# An antibody against a glutamine-centred site on EHMT1

A glutamine sits in the middle of this site, on a helix between a hydrophobic patch and a stretch bearing acidic side chains. The target is the histone-lysine N-methyltransferase EHMT1 of Portunus trituberculatus, possibly just one domain of it, and the binder is an antibody Fv. All structures and binding effects described here were predicted by computation, not measured.

Target sequence: MESSHPGNADELTGAMMKEKVTEELIIAVREGDEACMMLALTKDARPEVTVSNNAGKSECLVCIAATEGHDHLLPHLLQAGLSIEGGGTTDRTPLMLAAEKGHTLTVKALLTLGANSLKTDSGGKTVVVVTLVSRGYYR

Starting design: VH: EVQLLESGGGLVRPGGSLRLSCAASEFTFSDYRMVWVRQAPGKGLEWVSAIRSDGSTTYYADSVKSRFTISRDNSKNTLYLQMNSLRAEDTAVYYCARPIKYNSGTLELWGRGTLVTVSS VL: QSVLTQPPSVSAAPGQKVAVSCSGSSSIIELMPISWYQQLPGTAPKLLIYDNNKRPSGIPDRFSGSKSGTSATLGITGLQTGDEADYYCGTLDPINRATVFGGGTRLTVL

This is the structural model for those sequences.
Amino acid sequence: MESSHPGNADELTGAMMKEKVTEELIIAVREGDEACMMLALTKDARPEVTVSNNAGKSECLVCIAATEGHDHLLPHLLQAGLSIEGGGTTDRTPLMLAAEKGHTLTVKALLTLGANSLKTDSGGKTVVVVTLVSRGYYR
Amino acid sequence: EVQLLESGGGLVRPGGSLRLSCAASEFTFSDYRMVWVRQAPGKGLEWVSAIRSDGSTTYYADSVKSRFTISRDNSKNTLYLQMNSLRAEDTAVYYCARPIKYNSGTLELWGRGTLVTVSS
Amino acid sequence: QSVLTQPPSVSAAPGQKVAVSCSGSSSIIELMPISWYQQLPGTAPKLLIYDNNKRPSGIPDRFSGSKSGTSATLGITGLQTGDEADYYCGTLDPINRATVFGGGTRLTVL
């Protein structure tokens, strides 16, 4: 066992730190903490990470920010390379998620940043239909 | 010291082709999205094309779409721009640029540029 | 067309201060962070300011950035003849995933 051993201390320490700062990024995005989010990104956190939701689907950080109503995070997440239309295995767009939760300023920010209000979920429903169903006006 | 060095510029007739290269050194090239920006003589900066760090996705300005192809070879730390069907309007200094990691809209490192002249 | 508009030129005397403006549609410049680039004659551009008001290492603090509403501003104090250059603002176009540049501002130090 010598210098060619995989997982030498520097590489393993780097991988563990990247995973740790990526968890810090997820927490910062959930809490709407812009300073902590930017710090985690500067420390090389992985912005493309996805997180499981209660339905067993995965959601990207833009989806999480939209669900929680943290519109102030959106420009930085887009700069980090994330899509305004979201990601992961969820069939809901960030626009749908913000609208379902009634986050009016986040809906406005998403539309201003180019979110497509005509996109449909897996059931063919647009953001208008998704919002009306969630508020009990349609099924 | 981190560097980007463009090459492959020159004089070419309208309708011709040219391939630009950008050699990267002293940083982990495969970690970064890469960008081409051009500047016509006496004019401003114009974004041309970008490619993801793994090469999986490419983006083009409308003015060059279908005529230019961006590519990369991460094993050689080299970015490429294949330019076909060249027009006089493509005459410019072409820069390769590296964005800030995780800030794809901000171009932190620039090469010195290579001149492409399209003239009959 | 560029969504970012800059005056074509500004001038000031050595030792003075100057501001270079960058304006655009309310949707992009209001929400997206702005960067600034300096291009000295005959050279490649260099990043001066990112995230509206942050300086990369090696950029002196007499260069500053700010953004208010639909307008961003590059401030330069203690002007030196070596500051004579073209200055560009830039931002991410989140729809097209492209860097968008302003038209550039020529600074003359008289």
């Amino acid at each position: 066992m010598e210098s060619s051993h995989p997982g030498n201390a520097d590489e393993l320490t780097g991988a563990m730190m990247k995973e740790k700062v990526t968890e810090e990024l997820i927490i910062a995005v959930r809490e709407g903490d812009e300073a902590c989010m930017m710090l985690a990104l500067t420390k090389d956190a992985r912005p493309e990470v996805t997180v499981s939701n209660n339905a067993g689907k995965s959601e990207c950080l833009v989806c999480i920010a939209a669900t929680e109503g943290h519109d102030h995070l959106l420009p930085h997440l887009l700069q980090a390379g994330l899509s305004i239309e979201g990601g992961g295995t969820t069939d809901r767009t960030p626009l749908m998620l913000a609208a379902e939760k009634g986050h009016t300023l986040t809906v406005k920010a998403l539309l201003t940043l180019g979110a497509n209000s005509l996109k449909t979920d897996s059931g063919g429903k647009t953001v208008v239909v998704v919002t009306l169903v969630s508020r009990g006006y349609y099924r | 010291e981190v560097q980007l060095l463009e090459s492959g510029g020159g004089l070419v007739r309208p309708g011709g082709s040219l391939r630009l290269s950008c050699a990267a050194s002293e940083f982990t090239f495969s970690d970064y999205r890469m960008v081409w920006v051009r500047q016509a003589p006496g004019k401003g900066l114009e974004w041309v094309s970008a490619i993801r760090s793994d090469g999986s996705t490419t983006y083009y300005a409308d003015s060059v779409k279908s005529r230019f192809t961006i590519s990369r070879d991460n094993s050689k730390n080299t970015l490429y721009l294949q330019m076909n069907s060249l027009r006089a309007e493509d005459t410019a200094v072409y820069y390769c640029a590296r964005p800030i990691k995780y800030n794809s809209g901000t171009l932190e490192l620039w090469g010195r540029g290579t001149l492409v002249t399209v003239s009959s | 067309q560029s969504v970012l508009t800059q005056p074509p030129s500004v001038s000031a005397a050595p030792g003075q201060k100057v501001a270079v403006s960058c304006s655009g549609s309310s949707s992009i410049i209001e929400l997206m962070p702005i960067s600034w680039y300096q291009q000295l004659p005959g050279t490649a551009p260099k990043l001066l300011i990112y995230d509206n008001n942050k300086r990369p290492s090696g950029i002196p603090d007499r260069f500053s950035g700010s953004k208010s509403g639909t307008s961003a501003t590059l401030g330069i104090t203690g002007l030196q003849t070596g500051d004579e250059a073209d200055y560009y603002c830039g931002t991410l176009d989140p729809i097209n995933r492209a860097t968008v540049f302003g038209g550039g501002t020529r600074l003359t130090v008289l």

Numbering runs sequentially along each chain, with no antibody scheme. Antibody residues are marked heavy or light, and unmarked ones, such as that glutamine, Q79, belong to the target. Each candidate was built on and compared with the reference, the best design up to that point.

## The loops around Q79

The first candidate was heavy R52K + heavy Y102P + light L92N. The arginine had grazed G81, the tyrosine had brushed L41, Q79 and A80, and the leucine had rested on Q79. The modelled interaction got much weaker, and no reliable binding mode emerged. Proline may have distorted CDR-H3, but the three effects could not be separated.

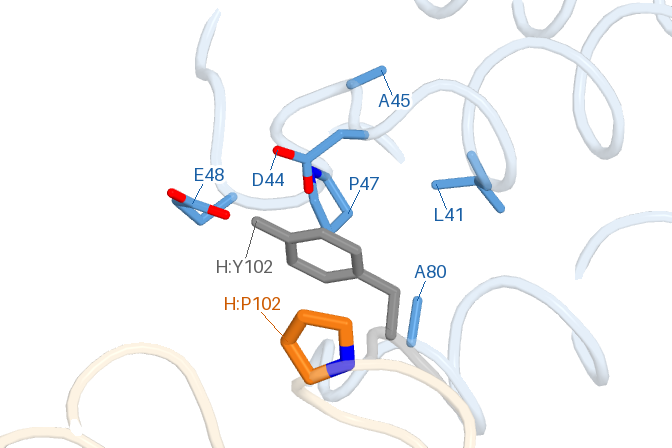
Heavy Y102P laid onto the reference pose near L41, D44 and A80, with the old side chain gray, the new one orange and target residues blue. Here and below, any dashes link polar atoms that lie close in one sampled model; the text follows the consensus of the predictions, so the two can differ.

In heavy S104R + light L31I + light M32Q, the serine had hydrogen-bonded to the Q79 backbone, the leucine had lain against T112 and L113, and the methionine against P75 and L113. This candidate was predicted to bind far more weakly and could not be placed with confidence. A polar glutamine on a hydrophobic surface and a bulky arginine near the target's backbone were both plausible causes.

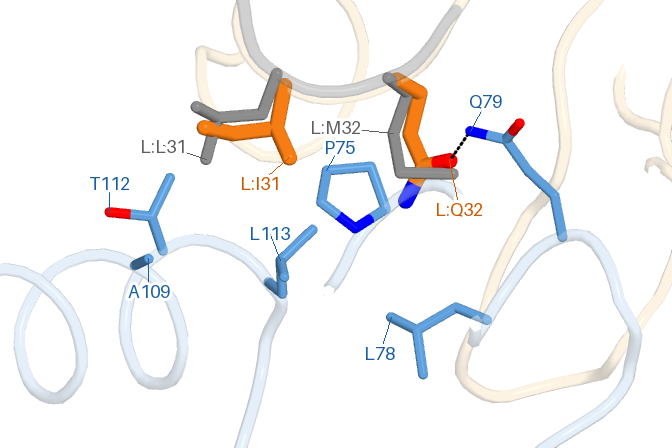
Light L31I + light M32Q beside P75, Q79, T112 and L113.

Light I95P replaced a CDR-L3 isoleucine touching G114. Predicted affinity was essentially unchanged, so the reference stayed. Proline kept that contact, suggesting that either nonpolar residue would serve. Light L31 picked up A109 and light M32 reached Q79, while light S27 slipped off T112.

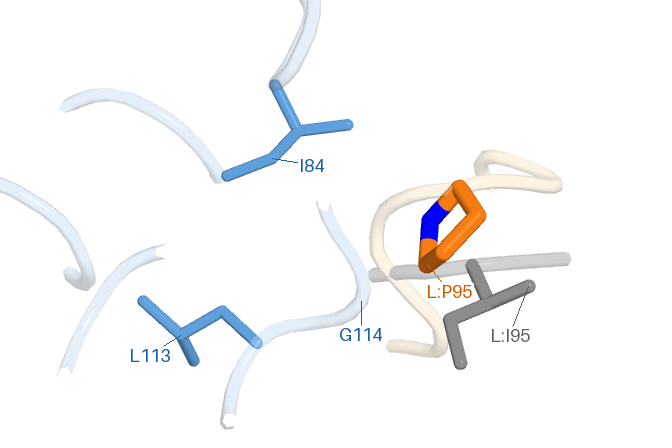
Light I95P near I84, L113 and G114.

Light L31T exchanged the CDR-L1 leucine covering T112 and L113. On its own, it was expected to reduce affinity sharply, and the placement became uncertain. Threonine is shorter and partly polar, so it probably could not cover this patch.

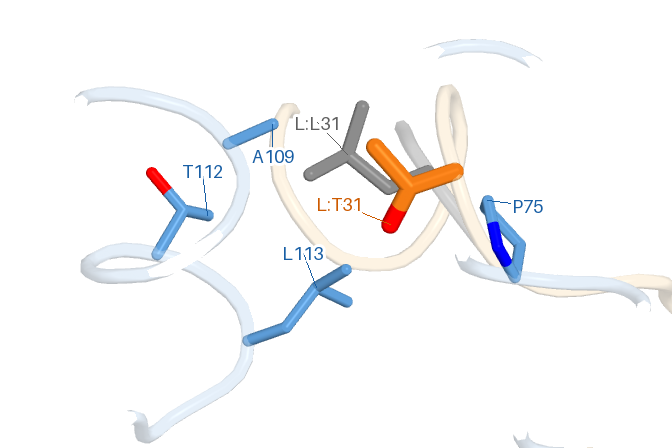
Light L31T laid onto the reference pose, with P75, A109, T112 and L113.

Next came heavy K101P + heavy Y102F + light R97P. The lysine had formed a salt bridge with D44, the tyrosine had skimmed L41, Q79 and A80, and the arginine had hydrogen-bonded to the backbone of L78 and G81. Predicted binding was far weaker, with no dependable pose. Prolines in both CDR3 loops may have bent their backbones, besides removing polar contacts.

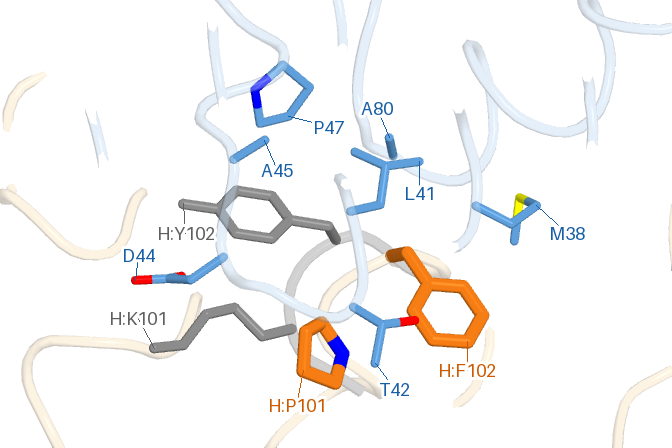
Heavy K101P + heavy Y102F near M38, L41, T42 and D44.

## CDR-L1 and the tip of CDR-H3

Heavy Y59W + light L31Y + light I95P altered a CDR-H2 tyrosine with no lasting contact, the leucine on T112 and L113, and the isoleucine on G114. The modelled interaction got stronger, and all three were carried into a new reference. Light Y31 spanned A109, T112 and L113, light P95 stayed on G114, and light M32 reached Q79. Heavy W59 made no consistent contact and the proline alone had been neutral, so the broad tyrosine ring was the likeliest contributor, though it was not isolated.

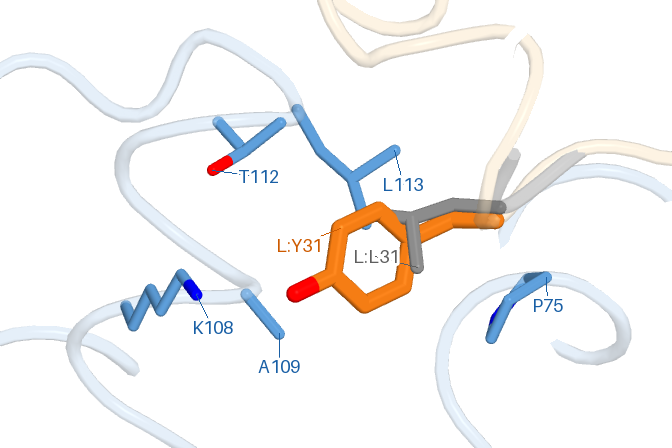
Light L31Y against A109, T112 and L113.

Heavy N103H replaced an asparagine that both leaned on Q79 and hydrogen-bonded to it. The candidate was predicted to bind more weakly. Histidine only brushed Q79, and although heavy G105 gained a backbone hydrogen bond there, heavy Y102 shifted from M38 to L41. The compact amide probably fitted the glutamine better than a ring did.

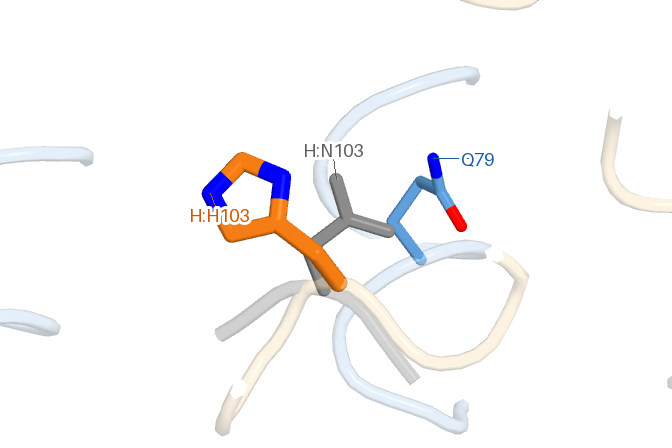
Heavy N103H beside Q79.

Light S27D + light I28P + light Y31I changed a serine grazing T112, an isoleucine grazing T112 and L113, and the tyrosine over A109, T112 and L113. Together they were expected to reduce affinity greatly. Yet light D27 and P28 kept those faint contacts, and light I31 held the patch and added P75, while heavy Y102 lost T42. The contacts did not explain so large a drop; loop strain or loss of the ring might have.

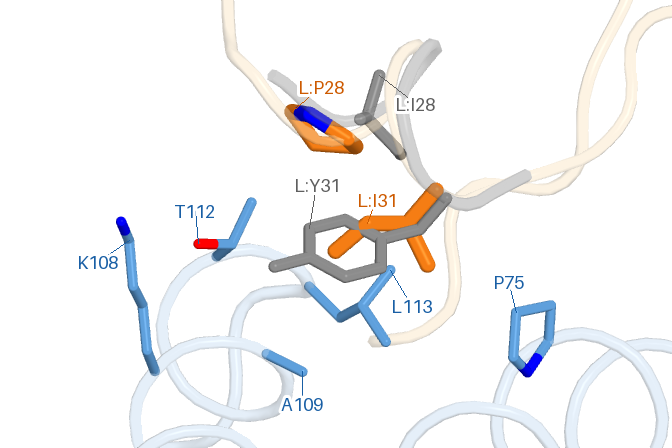
Light I28P + light Y31I near P75, A109, T112 and L113.

Light S27G removed the small side chain at the edge of T112. This was expected to enhance affinity, and the glycine joined the reference. It skimmed T112 just as serine had, so the contacts offered no explanation. Extra backbone freedom may have helped CDR-L1 settle.

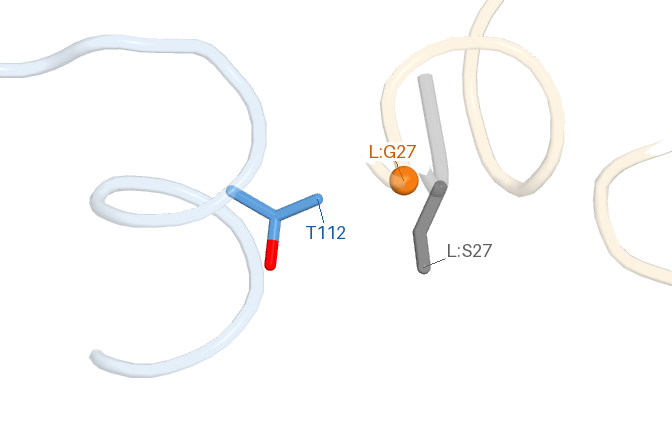
Light S27G next to T112.

In heavy N103S + heavy T106P + light Y31L, the asparagine had been hydrogen-bonded to Q79, the threonine had had no regular partner, and the tyrosine had covered A109, T112 and L113. The modelled interaction weakened. Leucine reached the same patch, but heavy S103 and P106 made only glancing contact with Q79, and light L92 left it. A looser hold on the glutamine may have been the cost.

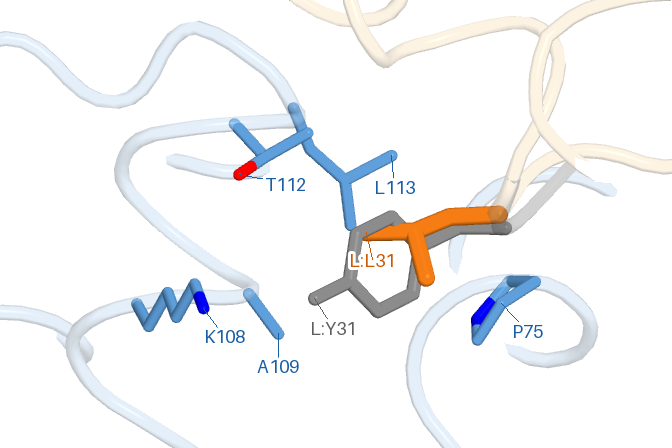
Light Y31L with A109, T112 and L113.

## Polar contacts at Q79 and its neighbours

Heavy K101G + heavy S104H + light R97V replaced a lysine now only brushing D44, the serine bonded to the Q79 backbone, and an arginine bonded to the G81 backbone and touching S83. Predicted affinity hardly moved, and none was kept. Glycine had no steady partner, histidine retained the backbone-to-backbone bond with Q79, and valine lay against G81. A new salt bridge from heavy R52 to E48 and a hydrogen bond from heavy Y102 to H76 may have offset the losses.

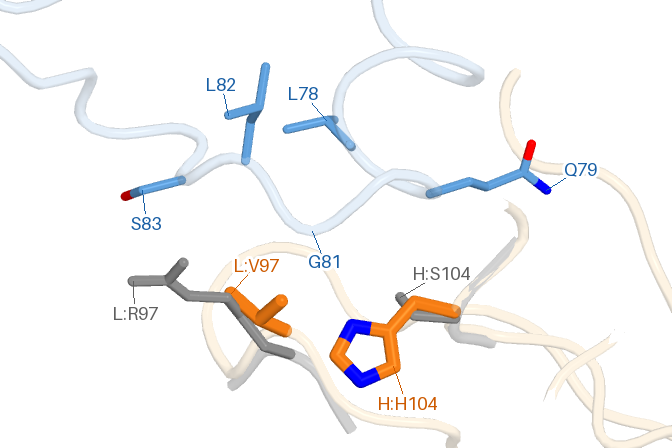
Heavy S104H + light R97V near L78, Q79, G81 and S83.

Light P33D replaced a proline resting on Q79. The candidate was predicted to bind more tightly and became the reference. Aspartate kept the packing and hydrogen-bonded to Q79 through both side chain and backbone, which likely explained the gain: proline has neither a polar side chain nor a backbone NH. Meanwhile heavy N103 lost its hydrogen bond to Q79, and heavy D31 came close to the like-charged D44.

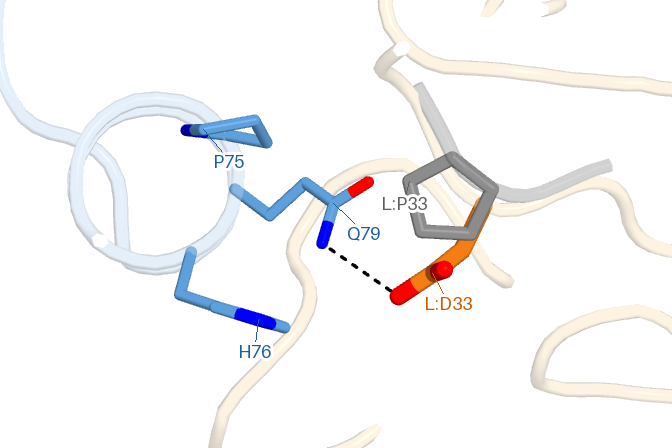
Light P33D beside P75, H76 and Q79.

Heavy D31Y + heavy Y102H + heavy N103H changed that aspartate near D44, the tyrosine on M38 and the asparagine on Q79. The combination was expected to reduce affinity. Heavy Y31 removed the charge conflict but found no partner. Heavy H102 moved to L41, P47 and A80, and the histidines made backbone bonds with A80 and Q79, respectively. These apparently did not make up for the lost packing on M38 and Q79.

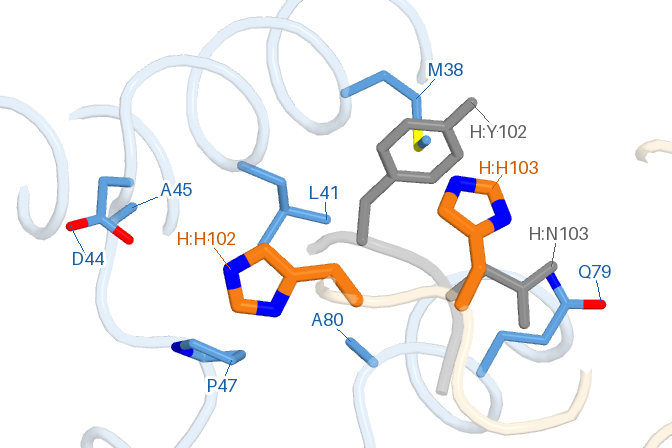
Heavy Y102H + heavy N103H among M38, L41, P47, Q79 and A80.

Light Y31L + light D33P + light P95I restored starting residues in place of the tyrosine on P75, A109, T112 and L113, the aspartate bonded to Q79, and the proline on G114. The modelled interaction became much weaker. Leucine missed P75, proline could only rest against Q79, and isoleucine kept G114. Heavy N103 regained its hydrogen bond, but light M32 lost Q79 and light P94 lost I84. The result was consistent with the ring and the aspartate both mattering.

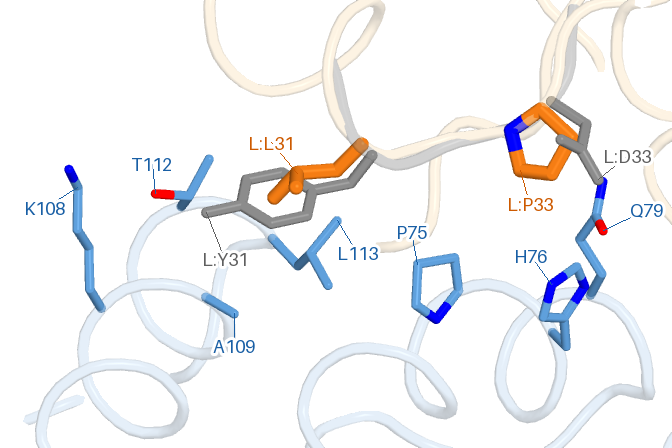
Light Y31L + light D33P with P75, Q79, A109, T112 and L113.

Heavy R33N shortened a CDR-H1 arginine hydrogen-bonded to the A80 backbone. The candidate was predicted to bind about as tightly as the reference, which stayed. Asparagine made no lasting contact, so that bond probably contributed little.

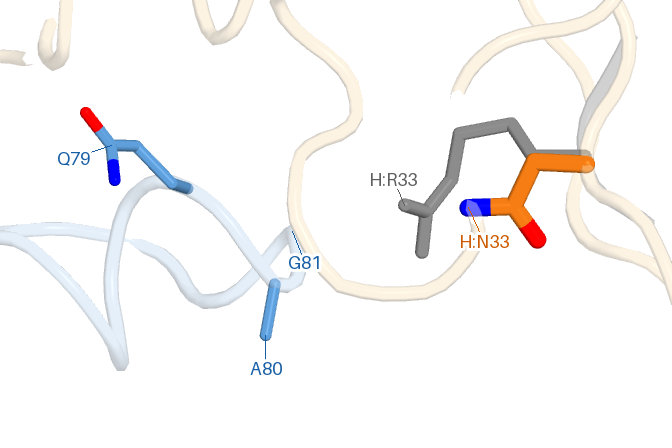
Heavy R33N near Q79, A80 and G81.

Light M32L exchanged the methionine lying across P75, Q79 and L113. The modelled interaction was about as strong as before, and methionine was retained. Leucine touched the same residues, suggesting that nonpolar bulk mattered more than exact shape.

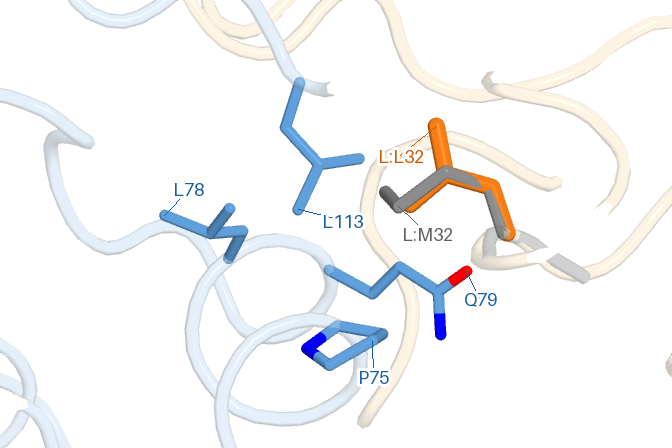
Light M32L against P75, Q79 and L113.

## The whole interface

The best design carried heavy Y59W + light S27G + light L31Y + light P33D + light I95P. It was predicted to bind far more tightly than the start, with a confidently modelled interface.

Final design: VH: EVQLLESGGGLVRPGGSLRLSCAASEFTFSDYRMVWVRQAPGKGLEWVSAIRSDGSTTWYADSVKSRFTISRDNSKNTLYLQMNSLRAEDTAVYYCARPIKYNSGTLELWGRGTLVTVSS VL: QSVLTQPPSVSAAPGQKVAVSCSGSSGIIEYMDISWYQQLPGTAPKLLIYDNNKRPSGIPDRFSGSKSGTSATLGITGLQTGDEADYYCGTLDPPNRATVFGGGTRLTVL

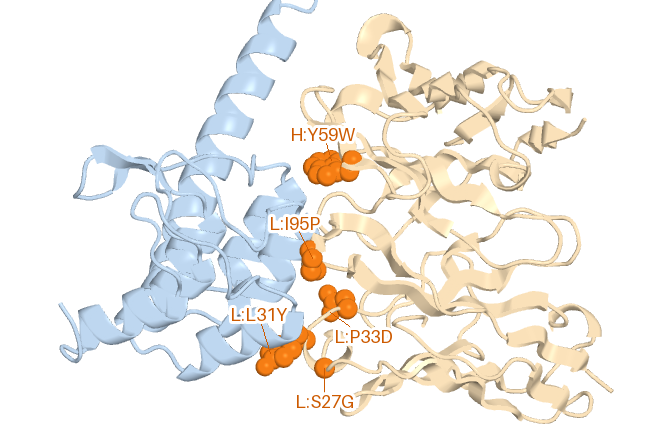
The final complex, with the target pale blue, the binder pale orange and side chains that differ from the start as orange spheres.

The predictions favored surrounding Q79, with a hydrogen-bonding aspartate at light 33, asparagine at heavy 103, leucine alongside at light 92, and a backbone bond from heavy 104. Over P75, A109, T112 and L113 they favored a broad side chain at light 31, best tyrosine among those tried, next to a nonpolar methionine or leucine at light 32. Glycine suited light 27. In the final model, light P94 covered L78, I84 and L113, and heavy Y102 met M38. The side-chain contacts of heavy 33, heavy 101 and light 97 looked more dispensable.

The clearest things to avoid were threonine at light 31, histidine at heavy 103 and proline at light 33. New prolines at heavy 101, 102 or 106 and light 28 or 97 also accompanied weaker predicted binding, though only ever alongside other substitutions.